# A minibinder on the strands of a bacterial transporter domain

The starting design is a 68-residue minibinder that pairs its strands with those of a bacterial branched-chain amino acid ATP-binding cassette transporter C-terminal domain-containing protein.

Target: MGIGRAFQIVQLLEELSTLENVIIGAFVNIESIYKAKEKALAMLDFIGLYNKRNYMVGELTIADKKLLEMARALATNPKLLMLDEVMAGLTPVEFNEIVKKIKEINKTGVTIMLIEHIMQVVMAVSDRIIVLDKGAKIADGPPEEIVKNKKVIKAYLGSDENVRG

Starting design: RLDPDVEGEPDLDVPPDVIAAVRAENARPPVLRFSSNPNSEIEVSVEDDLLRVRYRGDPRPVAFGLIR

A model of the two together, with the target as the first chain:
Amino acid sequence: MGIGRAFQIVQLLEELSTLENVIIGAFVNIESIYKAKEKALAMLDFIGLYNKRNYMVGELTIADKKLLEMARALATNPKLLMLDEVMAGLTPVEFNEIVKKIKEINKTGVTIMLIEHIMQVVMAVSDRIIVLDKGAKIADGPPEEIVKNKKVIKAYLGSDENVRG
Amino acid sequence: RLDPDVEGEPDLDVPPDVIAAVRAENARPPVLRFSSNPNSEIEVSVEDDLLRVRYRGDPRPVAFGLIR
Repeated sequence: MGIGRAFQIVQLLEELSTLENVIIGAFVNIESIYKAKEKALAMLDFIGLYNKRNYMVGELTIADKKLLEMARALATNPKLLMLDEVMAGLTPVEFNEIVKKIKEINKTGVTIMLIEHIMQVVMAVSDRIIVLDKGAKIADGPPEEIVKNKKVIKAYLGSDENVRG
Repeated sequence: RLDPDVEGEPDLDVPPDVIAAVRAENARPPVLRFSSNPNSEIEVSVEDDLLRVRYRGDPRPVAFGLIR
């Protein structure tokens, strides 16, 4: 019986620096403080936050906080990264930056699953989209097919028949 | 009870090393999740060499975007 569980990432620790938050993630699998710090610095460099490693969390933008959360998660060496509603509230520039980093993370061999209520978000990065409505799978396919799928359109717009009836 | 949680159990074809990691209960870390929704719950398991994802959350339609 193979039962796996998702590990939840706790909130960023506001009283700790950017680097210190990632070190905590690295300690999940690394016992040495030296090795944990080395891993954390590598993850910050990878995610594009190395120059802000000494910033306190409160000094970071919302987008930087999302990147920091991803760096802390990556420091644990995951095989699957599940991102649940992470793209909400971003400017178009910030959205594109996060999309770029999601793709870079995937290129390192990490499988990524986005879970979003806004279709535009998953369309930007995913190679396969599965849409659930009220527990039922109503669509499964590449983004270009999903955007045209009448069941998907109807589910996100509600009952168009009531408007026309 | 007002609304039941939205549930979905898609079975996904993910890379074999993801399957192996989920099957190894002592392996660290097999799966990590970030969530801004305190009412959502996600569980993963392996069924017939497929990754089963159980989602309980917001009753709105939900999209799972896979990047393999």

The binder's fifth strand, Val62 to Ile67, forms backbone hydrogen bonds with two target strands, around Leu114 and Ile130. Its second strand follows the target's Leu80 to Asp84, its first covers the target's Met113 and Ile130, and its helix rests against the target's Lys79.

All structures and binding effects here are computed, not measured. Each mutant is built on the working design, the best binder so far, and compared with it.

## The central strands and flanking helix

Problem: What happens with Phe34→Gly, just past the second strand, and Leu51→Tyr, in the fourth?

Solution: Predicted affinity is far lower, and the mutant cannot be placed reliably. Phe34 originally lies against the target's Glu69 and Val86, while Leu51 only grazes the target. Losing the ring plausibly costs packing, though the tyrosine may contribute.

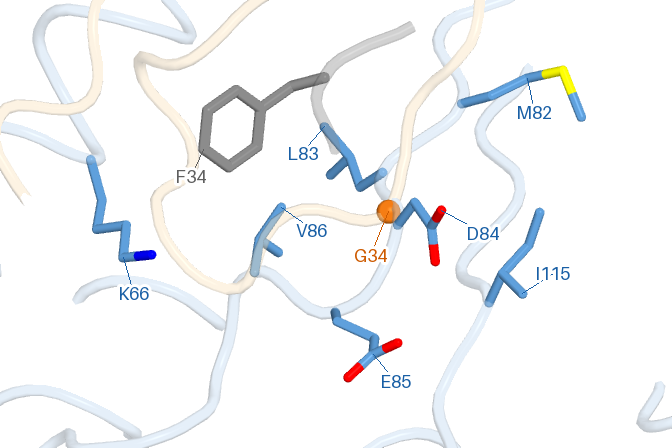
Phe34→Gly overlaid on the earlier pose, with the old side chain gray, the new residue orange and target residues, including Asp84 and Val86, blue. Only one of the repeated predictions is pictured each time, with dashes for its possible hydrogen bonds; a bond that most other predictions lack is treated as absent in the text.

Problem: Do Ala21→Pro in the helix and Glu25→Gln in the following loop matter?

Solution: The modelled interface is about as good as before. Proline gives up alanine's contact with the target's Lys79, suggesting that contact is dispensable, and position 25 still brushes the target's Ile3.

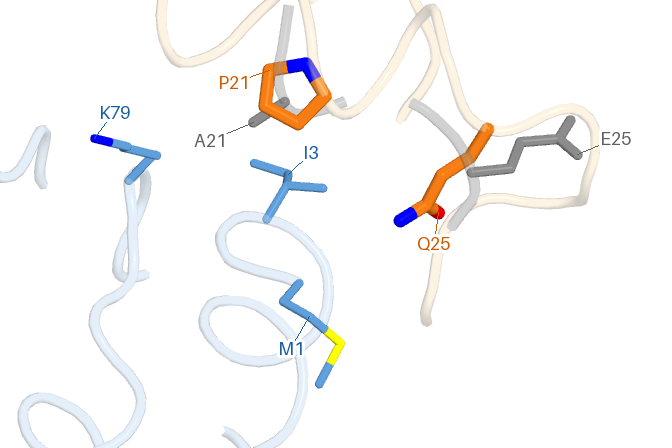
Ala21→Pro and Glu25→Gln with target Ile3 and Lys79.

Problem: How does the fifth strand respond to Ala63→Leu and Phe64→Tyr?

Solution: The pair is expected to hurt. Ala63 normally fits against the target's Met119 and Val122, and Phe64 against its Met113, Ile115 and Leu132. Crowding or a buried hydroxyl could be responsible, but the mutant's pose is uncertain.

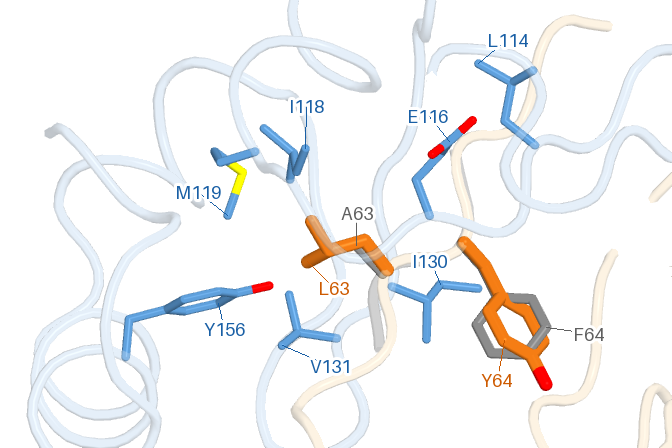
Ala63→Leu and Phe64→Tyr near target Met119 and Ile130.

Problem: What about Ile42→Met, in the third strand, with Phe64→Trp?

Solution: The modelled interface deteriorates. Methionine trades the target's Asp84 for Met82, and both Trp64 and the binder's Leu12 lose the target's Met113. The larger ring may disturb this hydrophobic cluster.

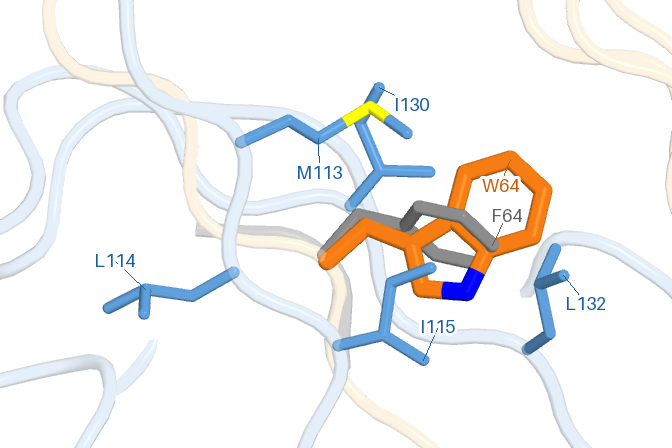
Phe64→Trp among target Met113, Ile115 and Leu132.

Problem: What follows from Asn26→Gln in a loop and Ile67→Ala at the fifth strand's end?

Solution: Predicted affinity hardly moves. Alanine loses packing against the target's Asn106 and Ile112 but keeps its backbone hydrogen bonds to both, which may matter more. Gln26 merely skims the target's Gly4.

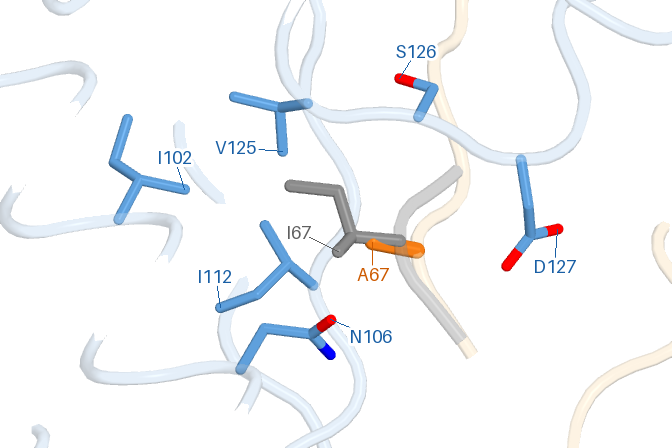
Ile67→Ala beside target Asn106, Ile112 and Val125.

Problem: How does the helix fare with Val18→Tyr and Val22→Met?

Solution: Predicted affinity is lower, with no dependable pose. In the working design Val18 nestles against the target's Lys79 and Leu80, and Val22 hardly reaches its Ile3. Larger side chains may keep the helix from settling.

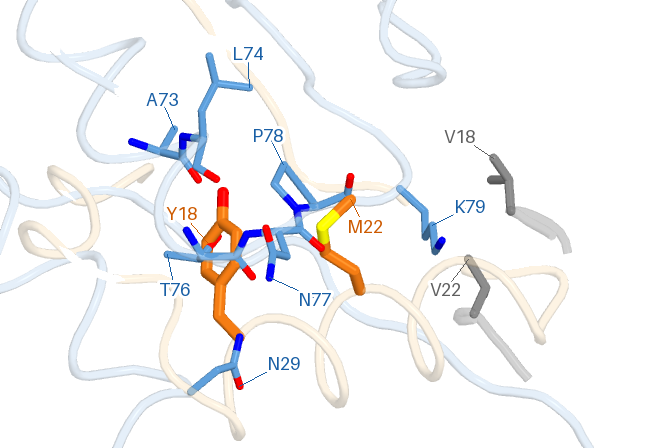
Val18→Tyr and Val22→Met overlaid on the earlier pose, near target Pro78 and Lys79.

Problem: What do Ile42→Asn and Ala63→Arg do in the third and fifth strands?

Solution: They are expected to hurt badly, and no trustworthy pose emerges. Ile42 ordinarily touches the target's Asp84 and Ile115. Asparagine offers less hydrophobic surface there, while arginine probably forces bulk and charge into alanine's nonpolar niche.

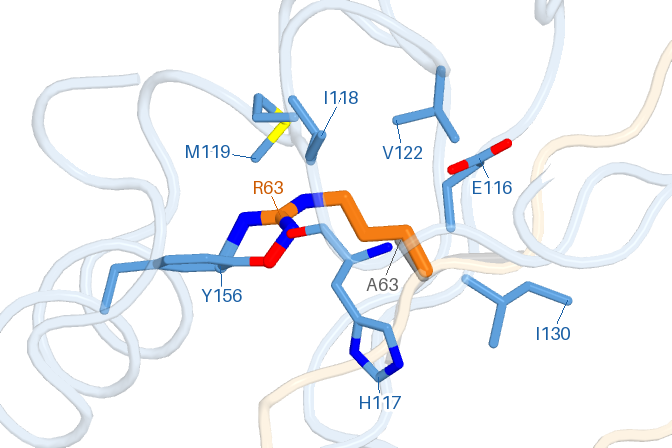
Ala63→Arg near target Glu116, Met119 and Val122.

Problem: And Ser35→Lys, in the loop after the second strand, with Phe64→Asn?

Solution: Predicted affinity drops, and the binder's placement is unclear. The mutations remove a hydroxyl that bonds to the target's Asp84 and a ring that covers its Ile115 and Leu132. Either loss could matter.

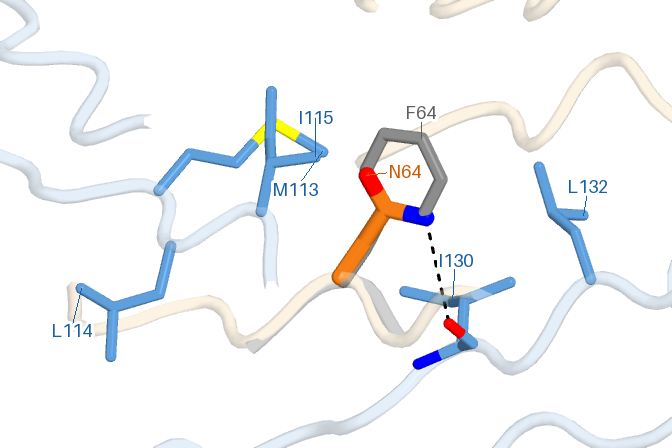
Phe64→Asn among target Met113, Ile115 and Leu132.

## Around the first and fifth strands

Problem: What comes of Glu7→Leu in the first strand and Pro61→Tyr just before the fifth?

Solution: Predicted affinity stays about level. Tyrosine keeps proline's contacts and adds packing with the target's His117, Met119 and Val131, while the binder's Arg60 leaves that histidine. Leu7 remains peripheral. Extra contacts need not make a better design.

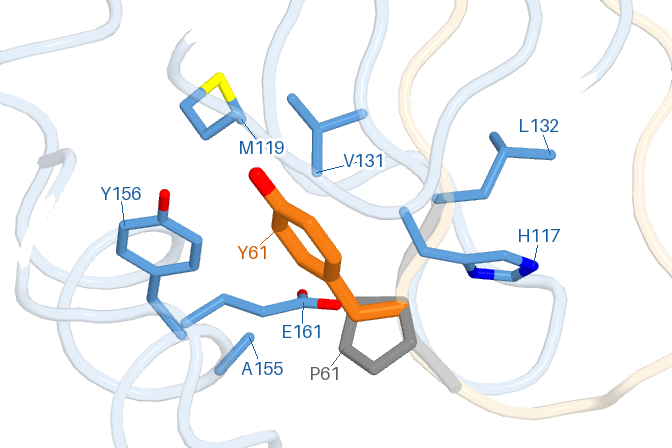
Pro61→Tyr with target His117, Met119 and Tyr156.

Problem: How do Gly8→Ala and Pro10→Val, both in the first strand, compare?

Solution: The modelled interface improves greatly, and this becomes the working design. Ala8 settles against the target's Leu132 and Gly135, which glycine only skims, and Val10 retains the target's Ile130. Valine suits a strand better than proline, and alanine is less flexible than glycine, so either may steady this segment.

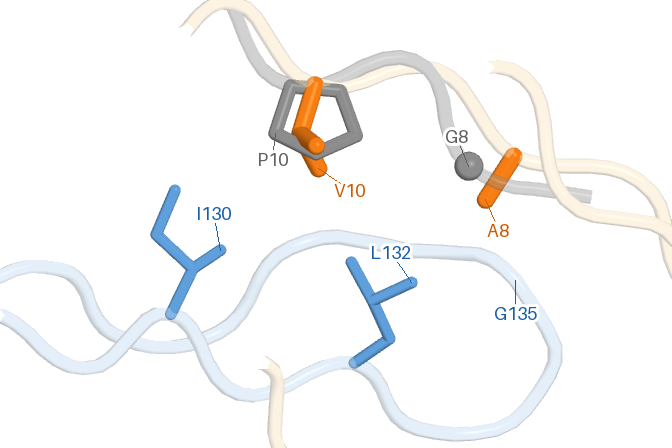
Gly8→Ala and Pro10→Val with target Ile130, Leu132 and Gly135.

Problem: What if Ala63→Leu now accompanies Leu66→Phe in the fifth strand?

Solution: Predicted affinity is lower. Both side chains touch more of the target, but the pose shifts, separating the binder's Asp13 and Pro15 from the target's Arg128 and Thr111. The added bulk may fit only by displacing the binder.

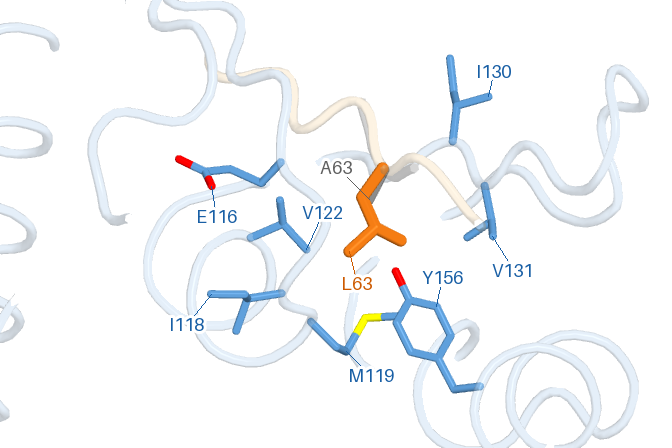
Ala63→Leu among target Met119, Val122 and Tyr156.

Problem: Where does the reversal Ala8→Gly lead when joined by Leu12→Phe in the same strand?

Solution: Predicted affinity is higher, and both mutations are carried forward. Phe12 keeps leucine's contacts with the target's Met113 and Ile130 and adds its Arg128, although the binder's Asp13 loses its salt bridge there. The broad ring plausibly outweighs the packing surrendered at position 8.

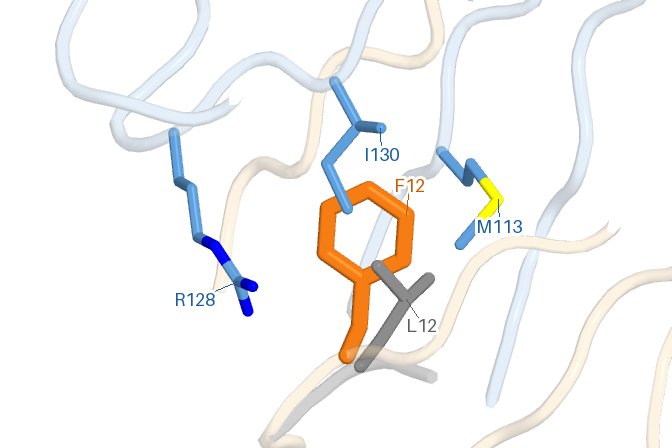
Leu12→Phe against target Met113, Arg128 and Ile130.

Problem: What is the effect of Ala63→Glu and Leu66→Arg in the fifth strand?

Solution: The modelled interface deteriorates sharply. Glu63 gains hydrogen bonds to the target's Tyr156 and Met119 backbone, but these may not repay the cost of burying a charge. Arg66 forms a salt bridge with the target's Asp127 yet approaches its like-charged Arg128.

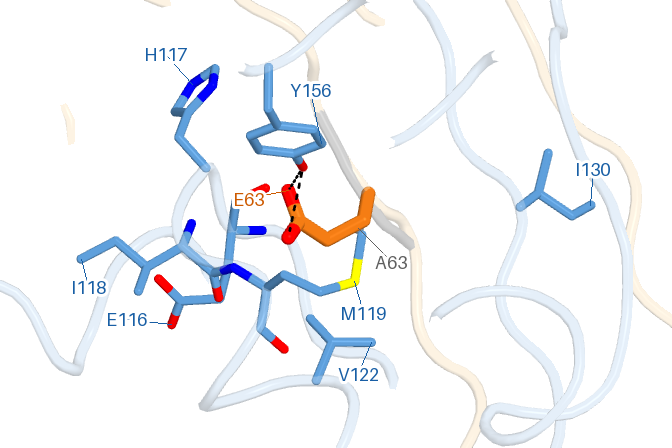
Ala63→Glu near target Met119, Val122 and Tyr156.

## The helix, second strand and loops

Problem: What happens with Ala21→Asp in the helix and Ser36→Asp in a loop?

Solution: The pair is expected to help and joins the working design. Asp21 still leans on the target's Lys79, where opposite charges may attract, though no salt bridge appears. Asp36 has no lasting contact. Elsewhere, the binder's Pro29 gains the target's Leu80, and Pro30 the target's Ala73 and Pro78. Neither mutation can be credited alone.

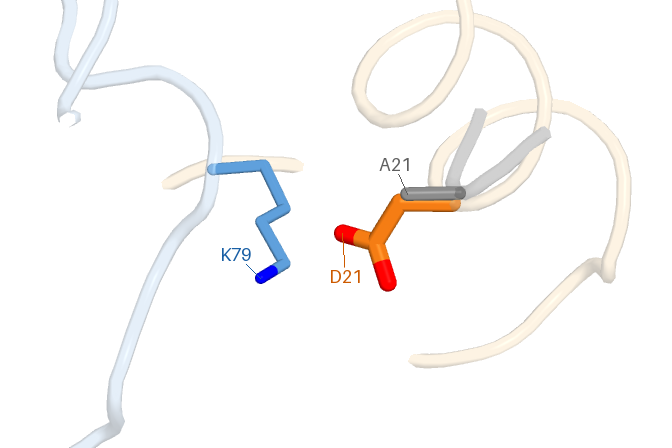
Ala21→Asp beside target Lys79.

Problem: How do Arg33→Pro in the second strand and Asp58→Met in a loop fare?

Solution: Predicted affinity falls. Arginine's salt bridge to the target's Asp84 disappears, leaving proline against the target's Val10, and methionine cannot replace the hydrogen bond to the target's His117. Proline may also distort the strand.

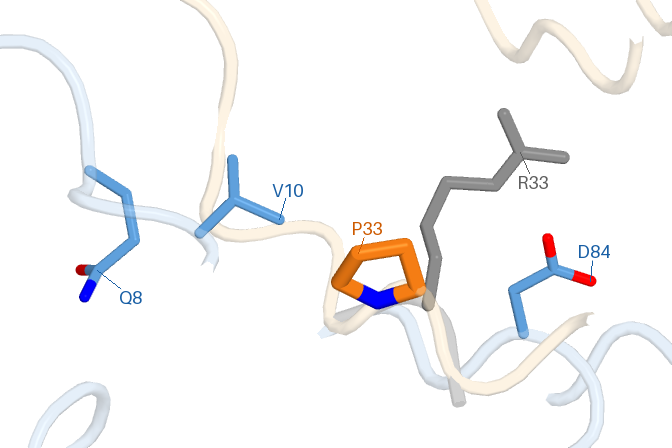
Arg33→Pro with target Gln8, Val10 and Asp84.

Problem: What of Pro29→Ala, before the second strand, and Leu32→Tyr, within it?

Solution: This mutant is expected to hurt binding. Leu32 sits among the target's Met70, Ala73, Leu81 and Leu83, whereas Tyr32 meets only its Gln8 and loses the backbone pairing. Ala29 releases the target's Leu80. Tyrosine may be too large or polar for leucine's pocket.

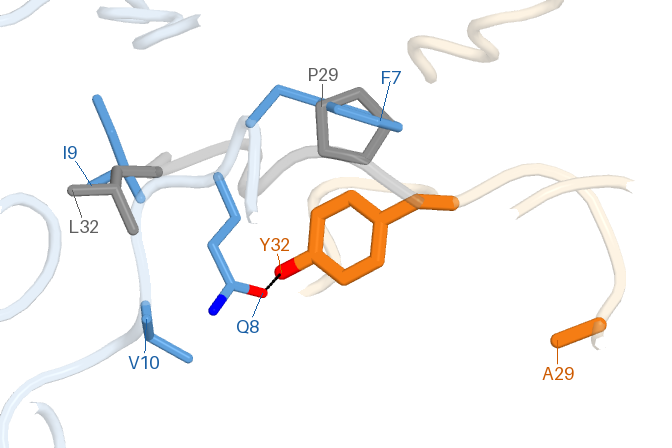
Leu32→Tyr and Pro29→Ala near target Phe7 and Gln8, with the old binder overlaid on the new pose.

## Strand ends and nearby loops

Problem: What does Pro61→Tyr do alongside Ile67→Trp, at opposite ends of the fifth strand?

Solution: The modelled interface deteriorates. Trp67 reaches the target's Lys103 and Ser126 but stops packing against its Ile112, while Tyr61 again adds the target's Met119 and Val131. Since an earlier mutant tolerates Tyr61, tryptophan's bulk is the likelier cause.

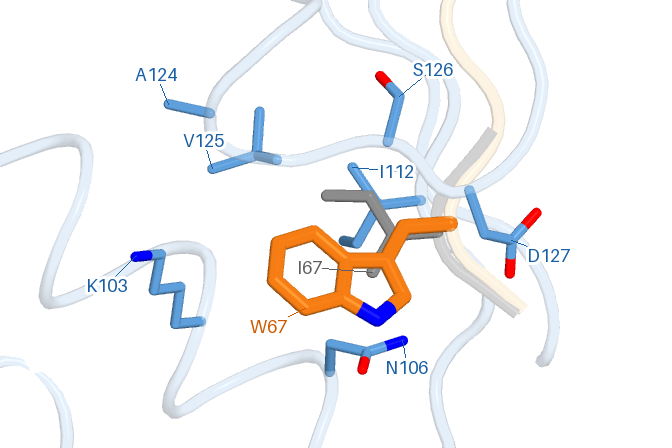
Ile67→Trp among target Lys103, Asn106 and Ile112.

Problem: And Ile67→Thr, with Ala27→Leu in the loop after the helix?

Solution: Predicted affinity is lower. Threonine hydrogen-bonds to the target's Asn106 and Ile112 but leaves its Val125, a hydrophobic contact even alanine keeps. Leu27 finds the target's Ala6, and the binder's Asp17 loses its salt bridge to the target's Lys79. These contacts single out no cause.

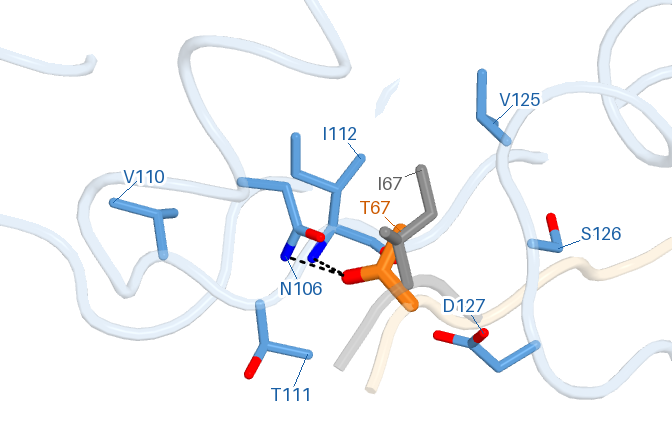
Ile67→Thr beside target Asn106, Ile112 and Val125.

Problem: What results from Phe12→Gln in the first strand and Ala27→Ile in that same loop?

Solution: Predicted affinity is much lower. Gln12 abandons the target's Met113, Arg128 and Ile130, Ile27 scarcely reaches the target, and the binder's Asp17 again loses its salt bridge. Losing the hydrophobic cover at position 12 is the likeliest explanation.

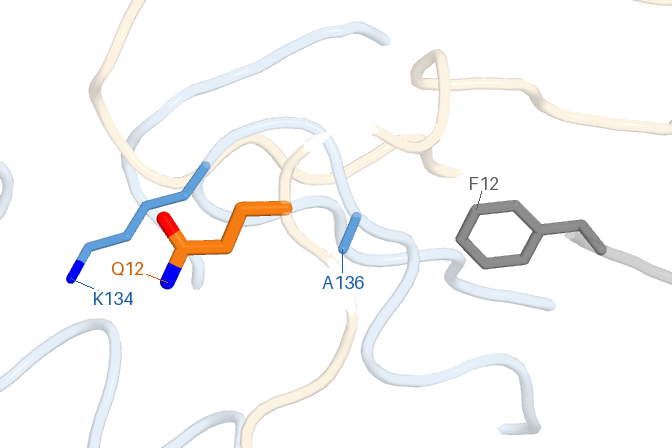
Phe12→Gln near target Lys134 and Ala136, with the old binder overlaid on the new pose.

## The whole interface

The best design carries Pro10→Val, Leu12→Phe, Ala21→Asp and Ser36→Asp. Its interface is modelled with confidence, and its predicted affinity is far higher than the starting design's.

Final design: RLDPDVEGEVDFDVPPDVIADVRAENARPPVLRFSDNPNSEIEVSVEDDLLRVRYRGDPRPVAFGLIR

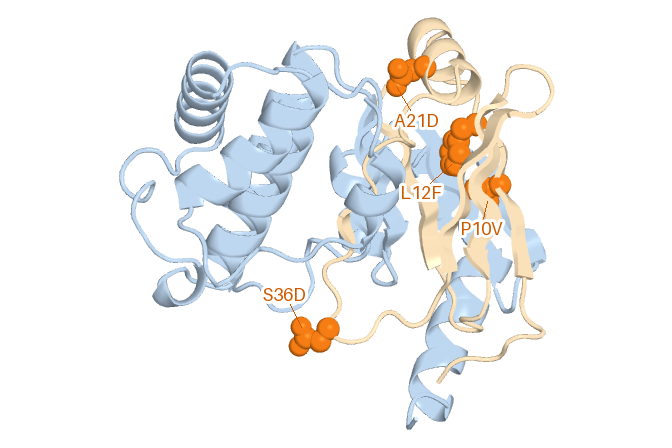
The final complex, with the target pale blue, the binder pale orange and side chains that differ from the start as orange spheres.

The predictions favor a binder that pairs its backbone with the target's strands and fills the neighbouring surfaces with well-sized hydrophobic side chains. Val10 and Phe12 cover the patch around the target's Ile130, Leu32 and Phe34 sit around its Leu83, and Phe64 covers its Ile115 and Leu132. On the binder, position 63 appears best kept as small as alanine, position 18 compact, and position 67 aliphatic.

Around this core, the predictions favor acidic helix residues near the target's Lys79, an arginine facing its Asp84, and hydrogen-bond partners for its His117. Because the mutations come in pairs, each preference is an inference. The modelled outcomes argue against bulk or charge at binder position 63, polar or larger replacements at 32, 64 and 67, proline at 33, and replacing the rings at 12 and 34 with polar or tiny residues.